The antibody covered a largely helical patch on an acyl carrier protein from an unclassified Caballeronia. A phenylalanine, a leucine and a methionine gave this surface a hydrophobic core, with serines among them and acidic residues in the helix and neighboring loops.

Target sequence: MLAAKLMDLLKSVRPESDFSRSEDFLEDGLLDSFDMLTLVSTIDDEFDISIDGLDIVPDHFRNVQAISLLIARYGVTQ

Starting antibody Fv: VH: QVQLVESGGGSVQPGRSLRLSCEASGFTFSSALMHWVRQPPGKGLEWVSSIYKNSNLIAYADSVKGRFTISRDNARNSLYLQMNSLRLEDTAFYYCAKSDLPVPYDDDLSFYWGQGTLVTVSS VL: QSVLTQPPSASGTPGQRVTISCSGSSSDIRGSSIYWYQQLPGTAPKLLIYRDDQRPSGVPDRFSGSRSGTSASLAISGLRSEDEADYYCAAFLLGDTLRLVFGTGTKVTVL

The two are predicted to dock like this:
């Protein structure tokens, strides 16, 4: 549920990337730093939250599990 | 059409203050990542500061930290730079700039620039 | 502290190919894309290349970008007199804080 929705959001940010085979989107070059800001904006809009600027760091966006753990701190769950 | 119009530049003595403004139109200002970038006459581009939507991420170049303050007013579509304790080396054209968000199947990430406003700091 | 280094100048005659290097000094740049800007005299910069090698609409295909590791290159083929400008690479870095880094700049002269 949440993982599938996060995959949809990732595809909306970078349609040419195949996120399903990656354990680290940043190391594998599937997202860059600018894509991370876009993804944050997309997540904020989708879940009606406001991710703190101090949380906008690479380690929170490396894979779907990391993103899920981050947004759980803002009340987003399955 | 994206438009960014800077104002508030001028000549001041060292130690004084100026406030720059940037009026924005043609895009959703409240969701944009906004920047100030400066360029001393005849020299290269230097990033000054950035501010993300809702002011939830603000960053400064080391050379201006503690002296300059970036802010935004989303209701007025305006970006500001308060420049205190101005120094000779702050003399530059100051550009307001925005980073766009990519959309699916249109990867034209635009970094739109205003025309700049000149700040001259001299005795 | 991240720095993008460019040669201060490059030159060529009309029709030649000119290349401009952009060398990063830190691993932070490895995780970021390189952008290229053209600044014609007396004007604001304009985007030429984004995400290492992509051209926006309206940019002629004689401009091309490439990337290897922390090094990037802009090539101008079929050099024209209107290409005489300053060229900057740039990167957006997100570490502990946001940073926007511009390259040192390259003045291209058409002989």
């Amino acid at each position: 549920m949440l993982a599938a929705k996060l995959m949809d959001l990732l595809k909306s940010v970078r349609p040419e990337s195949d996120f399903s085979r990656s354990e680290d989107f940043l190391e594998d070059g599937l997202l860059d730093s600018f894509d991370m800001l876009t993804l944050v904006s997309t997540i904020d809009d989708e879940f009606d939250i406001s991710i703190d600027g101090l949380d906008i760091v690479p380690d929170h966006f490396r894979n779907v599990q990391a993103i899920s753990l981050l947004i759980a701190r803002y009340g987003v769950t399955q | 059409q994206v438009q960014l119009v800077e104002s508030g530049g001028g000549s001041v003595q060292p130690g004084r203050s100026l406030r720059l403004s940037c009026e924005a139109s043609g895009f959703t200002f409240s969701s944009a990542l906004m920047h100030w970038v400066r360029q001393p006459p005849g020299k290269g581009l230097e990033w000054v500061s950035s501010i993300y939507k809702n002011s939830n991420l603000i960053a400064y170049a080391d050379s201006v930290k503690g002296r300059f303050t970036i802010s935004r007013d989303n209701a007025r579509n305006s970006l500001y730079l308060q420049m205190n304790s101005l120094r000779l080396e702050d003399t530059a054209f100051y550009y307001c700039a925005k980073s766009d968000l990519p959309v699916p199947y249109d990867d034209d990430l635009s970094f739109y620039w205003g025309q700049g406003t000149l700040v001259t700091v001299s005795s | 502290q991240s720095v993008l280094t460019q040669p201060p100048s490059a030159s060529g005659t009309p029709g030649q190919r000119v290349t401009i290097s952009c060398s990063g000094s830190s691993s932070d740049i490895r995780g970021s894309s390189i952008y290229w800007y053209q600044q014609l005299p007396g004007t604001a910069p304009k985007l030429l290349i984004y995400r290492d090698d992509q051209r926006p609409s309206g940019v002629p295909d004689r401009f091309s970008g490439s990337r290897s590791g922390t090094s990037a290159s802009l090539a101008i083929s079929g050099l024209r007199s209107e290409d005489e400008a300053d060229y900057y690479c740039a990167a957006f870095l997100l570490g502990d804080t946001l940073r926007l880094v511009f390259g040192t700049g390259t003045k291209v002269t058409v002989l």

All structures and binding outcomes here were computed, and none was measured in an assay. Numbering runs sequentially along each chain rather than by an antibody scheme. Each trial mutated the best design so far, called the reference.

## Trial 1: heavy-chain Y52F

The Y52F variant was a keeper, predicted to bind better, and became the reference. In CDR-H2, the tyrosine had hydrogen-bonded to the backbone of target L37. Phenylalanine instead packed against target L37 and V40, while heavy-chain P102 picked up target F34. This hydrophobic stretch of helix apparently suited a plain ring better than one bearing a hydroxyl.

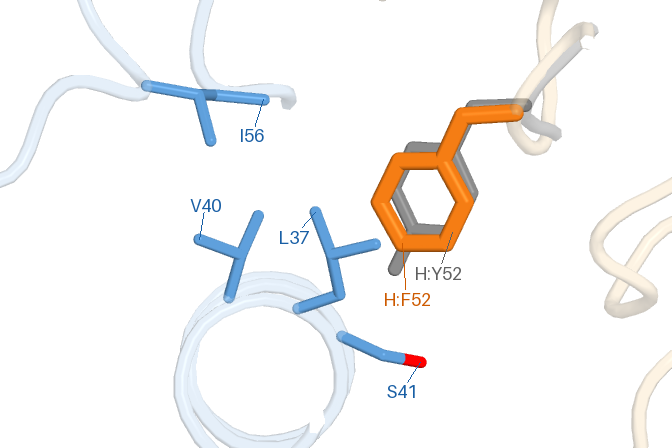
Heavy-chain Y52F, with the old side chain gray, the new one orange, and target L37, V40, S41 and I56 blue. The close-ups each come from a single predicted structure, whose polar contacts are dashed; the text counts only contacts that most of the models share.

## Trial 2: light-chain G31R

Judged against the reference, G31R made no real difference to predicted binding and was set aside. The CDR-L1 glycine had only grazed target D32 and S33, whereas arginine reached target E27 and formed a salt bridge. Such pairs compete with water, which may explain the lack of benefit.

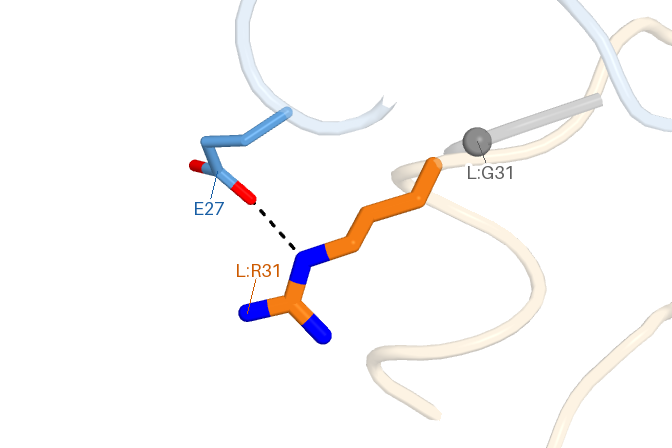
Light-chain G31R beside target E27.

## Trial 3: heavy-chain N56K

For this binder, N56K was binding-neutral in the prediction, so asparagine stayed. Lysine preserved this CDR-H2 position's hydrogen bonds to the backbone of target I51 and G53, adding a salt bridge to target D44 and packing against I56. However, heavy-chain K53 and L57 lost their packing on target S41 and I56, respectively, perhaps canceling the gains.

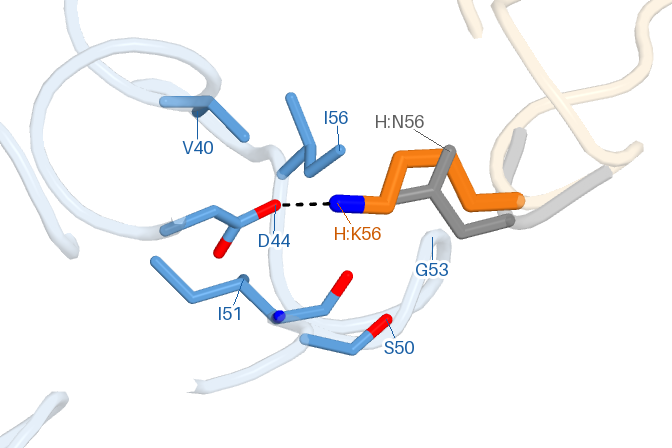
Heavy-chain N56K near target D44, I51, G53 and I56.

## Trial 4: light-chain G31L+L94F

The G31L+L94F variant brought neither gain nor loss in modelled binding and was not kept. Leucine reached target L26 and P58, beyond the glycine's range. In CDR-L3, phenylalanine still lay against target S33 and M36, but traded L37 for P58 and lost a backbone hydrogen bond to target S33. Light-chain L98 took up target L37, while heavy-chain K53 lost its salt bridge to target D44.

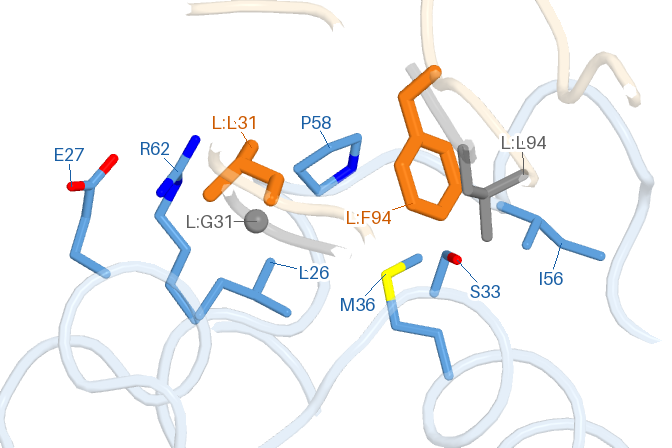
Light-chain G31L+L94F among target L26, S33, M36 and P58.

## Trial 5: heavy-chain N56L+V103T

Compared with the reference, N56L+V103T left expected binding about the same, and neither mutation was retained. Leucine gave up the hydrogen bonds to target I51 and G53, only brushing D52 and G53. In CDR-H3, threonine was as marginal a contact as valine, and heavy-chain L101 lost its packing on target T38. Those hydrogen bonds seemed dispensable, at least in this pairing.

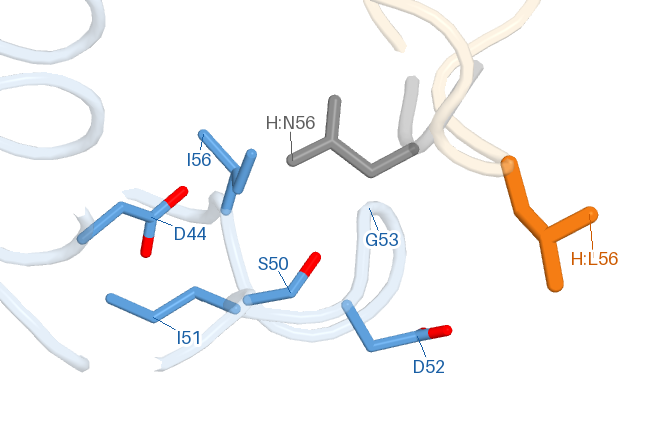
Heavy-chain N56L beside target I51, D52 and G53.

## Trial 6: light-chain L94M

L94M was computed to be binding-neutral, leaving the reference unchanged. Methionine kept the backbone hydrogen bond to target S33 and the packing on S33 and M36, while exchanging target L37 for I56. One hydrophobic contact probably stood in for another.

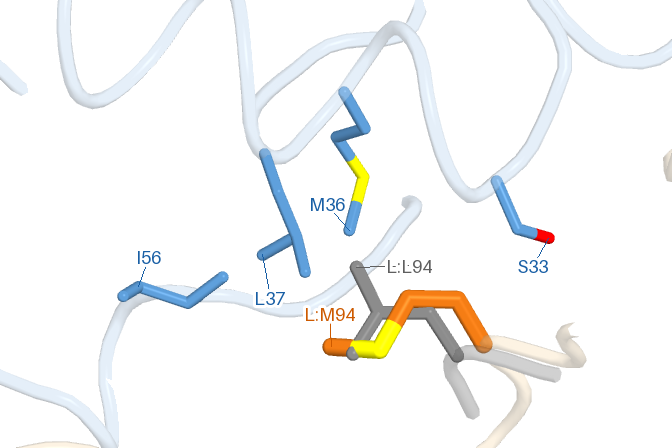
Light-chain L94M with target S33, M36, L37 and I56.

## Trial 7: heavy-chain L101Y + light-chain R51Y

The L101Y+R51Y variant was predicted to bind about as well as the reference, which stayed in place. In CDR-L2, arginine had formed a salt bridge with target D35 but sat near the positive target R14. Tyrosine removed that like-charge pairing, hydrogen-bonded to D35 and packed against target R14, E16 and D35.

In CDR-H3, leucine had covered target F34, L37 and T38, whereas tyrosine held only T38. Heavy-chain P102 also lost F34, and target I56 passed from heavy-chain L57 to F52. One mutation may have offset the other, but neither was tried alone.

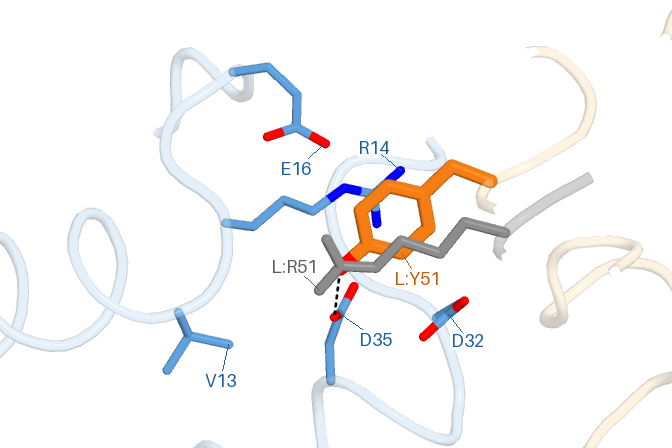
Light-chain R51Y near target R14, E16 and D35.

## Trial 8: heavy-chain S99Y

Against the reference, S99Y conferred no appreciable change in modelled binding and was left behind. The CDR-H3 serine had scarcely reached target F34. Tyrosine packed against it, and heavy-chain F52 gained target I56. The contacts did not explain why this extra packing earned nothing.

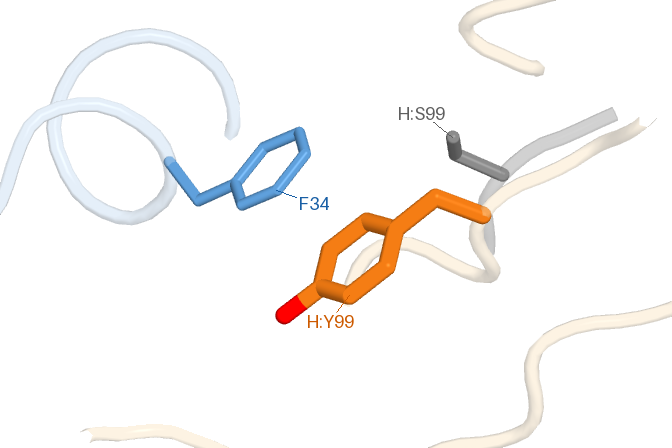
Heavy-chain S99Y beside target F34.

## Trial 9: heavy-chain S99T+V103P

For this binder, S99T+V103P helped predicted binding, and both mutations joined Y52F in the reference. Threonine turned serine's glancing contact with target F34 into packing, although heavy-chain P102 lost that ring. Proline, like the valine before it, only skimmed target S12. Threonine's added methyl may have fitted the ring, or proline may have stiffened CDR-H3, but their effects could not be separated.

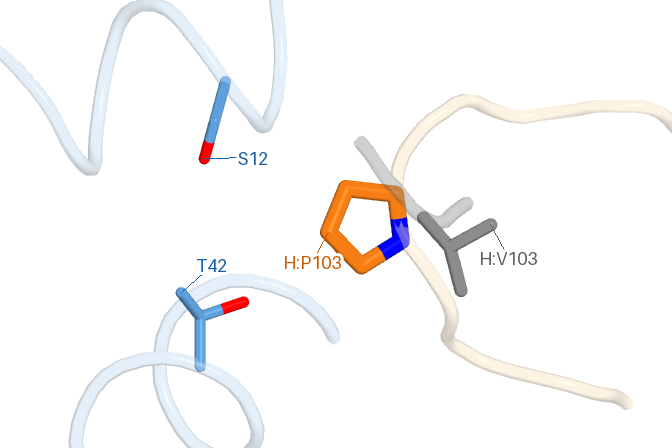
Heavy-chain V103P with target S12 and T42.

## Trial 10: light-chain S33Y

The S33Y variant was one to drop, with weaker predicted binding. The CDR-L1 serine had both packed against target D32 and hydrogen-bonded to it. Tyrosine kept only the packing. A small side chain seemed to fit best beside this carboxylate, and the ring probably carried the hydroxyl too far out.

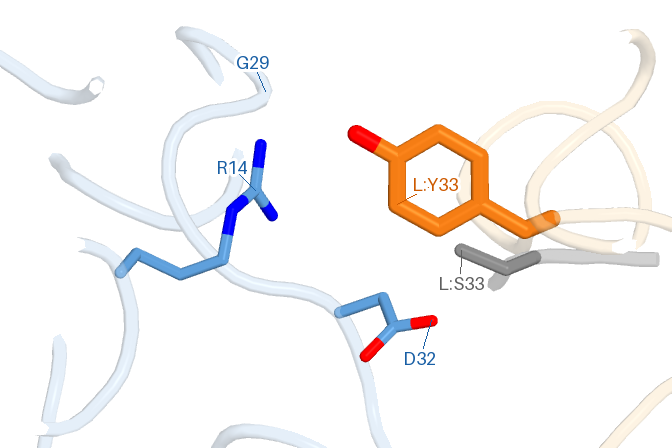
Light-chain S33Y near target R14, G29 and D32.

## Trial 11: heavy-chain P104N

Judged against the reference, P104N greatly improved predicted binding and was carried forward. Neither proline nor asparagine held a consistent contact with the target, so direct interactions did not explain the gain. Removing proline's backbone constraint may have let CDR-H3 settle into a more suitable shape.

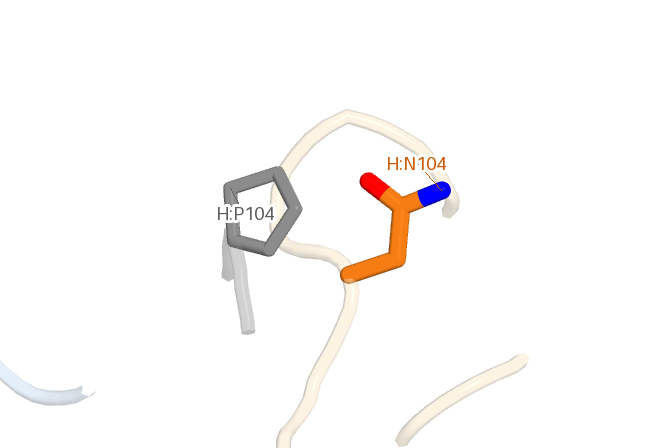
Heavy-chain P104N, with the old binder laid onto the new pose and no target residue near enough to draw.

## Trial 12: light-chain S32F+Y35K

In the prediction, S32F+Y35K severely hindered binding, and the pair was discarded. The CDR-L1 serine had hydrogen-bonded to target S33, whereas phenylalanine merely brushed target D32 and S33. Lysine, like the tyrosine it replaced, hardly touched target F34.

Light-chain F92 gained packing on target S33 and L37, but heavy-chain F111 lost target F34 and heavy-chain N56 lost its hydrogen bond to target D44. Losing serine's bond, placing a charge near a hydrophobic ring, or both could have been responsible.

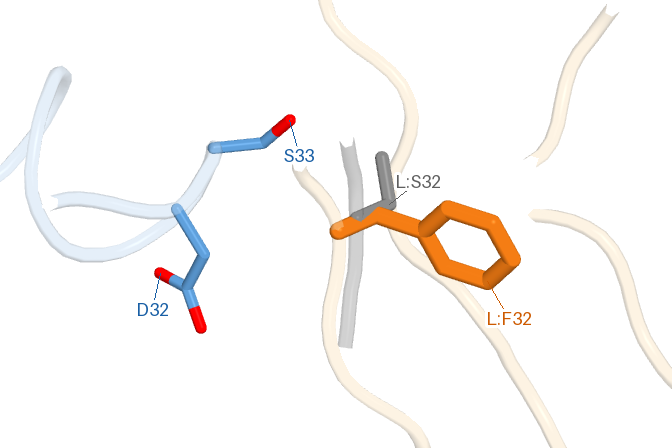
Light-chain S32F beside target D32 and S33.

## Trial 13: heavy-chain T99L

The T99L variant was dropped, with far weaker computed binding. Threonine had packed against target F34, but leucine only grazed it. Heavy-chain L33 gained target F34 and L37, and heavy-chain F52 traded target S41 for I56. Heavy-chain K53 lost its hydrogen bonds to the side chain and backbone of S41.

Size alone was an unlikely cause, since tyrosine had been tolerated here in an earlier reference. Leucine's shape may instead have shifted how the remodelled loop met the helix.

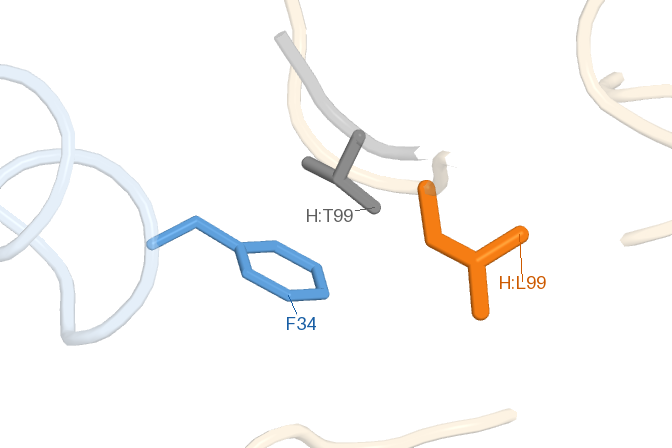
Heavy-chain T99L beside target F34, with the old binder laid onto the new pose.

## Trial 14: light-chain S33T

Relative to the reference, S33T sharply diminished predicted binding, so serine stayed. Threonine kept the hydrogen bond to target D32 and added packing there. Light-chain L94 gained packing on target S33, while light-chain R51 lost it on target R14. These modest changes did not account for so large a loss, although together with the tyrosine result they suggested little room for anything beyond serine.

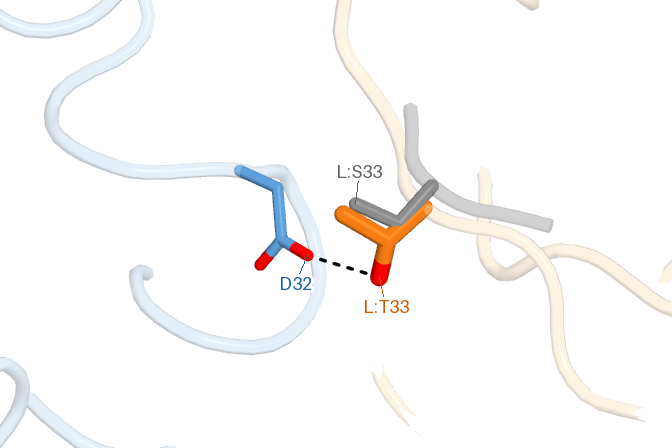
Light-chain S33T beside target D32.

## Trial 15: light-chain G31T

For this binder, G31T was modelled as binding-neutral and was not adopted. Glycine and threonine made the same backbone-to-backbone hydrogen bond with target S33, and light-chain Y35 gained packing on target F34. A backbone bond needs no particular side chain, consistent with the earlier tolerance of arginine and leucine here.

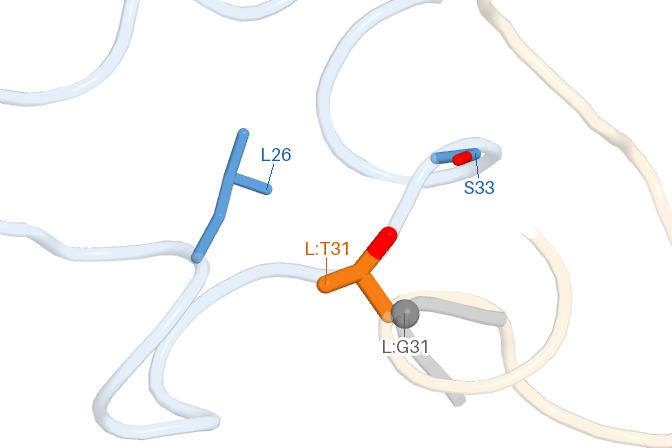
Light-chain G31T near target L26 and S33.

## What the predictions favored

The best design came from trial 11 and carried heavy-chain Y52F+S99T+V103P+P104N. It was predicted to bind far better than the starting antibody, with moderate confidence in its modelled interface.

Final sequence: VH: QVQLVESGGGSVQPGRSLRLSCEASGFTFSSALMHWVRQPPGKGLEWVSSIFKNSNLIAYADSVKGRFTISRDNARNSLYLQMNSLRLEDTAFYYCAKTDLPPNYDDDLSFYWGQGTLVTVSS VL: QSVLTQPPSASGTPGQRVTISCSGSSSDIRGSSIYWYQQLPGTAPKLLIYRDDQRPSGVPDRFSGSRSGTSASLAISGLRSEDEADYYCAAFLLGDTLRLVFGTGTKVTVL

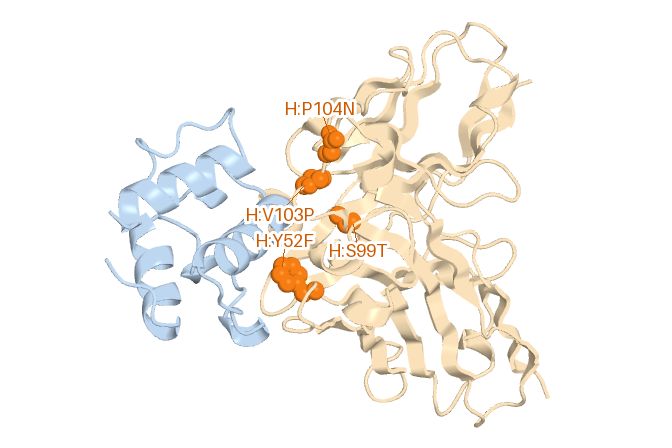
The final complex, with the target pale blue, the binder pale orange and the side chains of heavy-chain Y52F+S99T+V103P+P104N as orange spheres.

The predictions favored hydrophobic cover over the target's helix. Heavy-chain T99, L101, P103 and F111 and light-chain F92 surrounded target F34. Heavy-chain F52, preferred over tyrosine, lay against target L37 and V40, while light-chain L94 covered target M36 and L37 and tolerated other hydrophobic side chains.

Around that core, the favored design used polar contacts. Light-chain S32 and S33 hydrogen-bonded to target S33 and D32, respectively, and heavy-chain K53 engaged target S41 and the acidic D45. Asparagine was strongly preferred over proline at heavy-chain 104, despite making no lasting contact.

The predictions argued against enlarging light-chain S33, placing leucine at heavy-chain 99, or introducing light-chain S32F+Y35K. Extra salt bridges to target E27 or D44 offered no expected gain. Overall, they favored a snug hydrophobic center bordered by small hydrogen-bonding side chains on the light chain.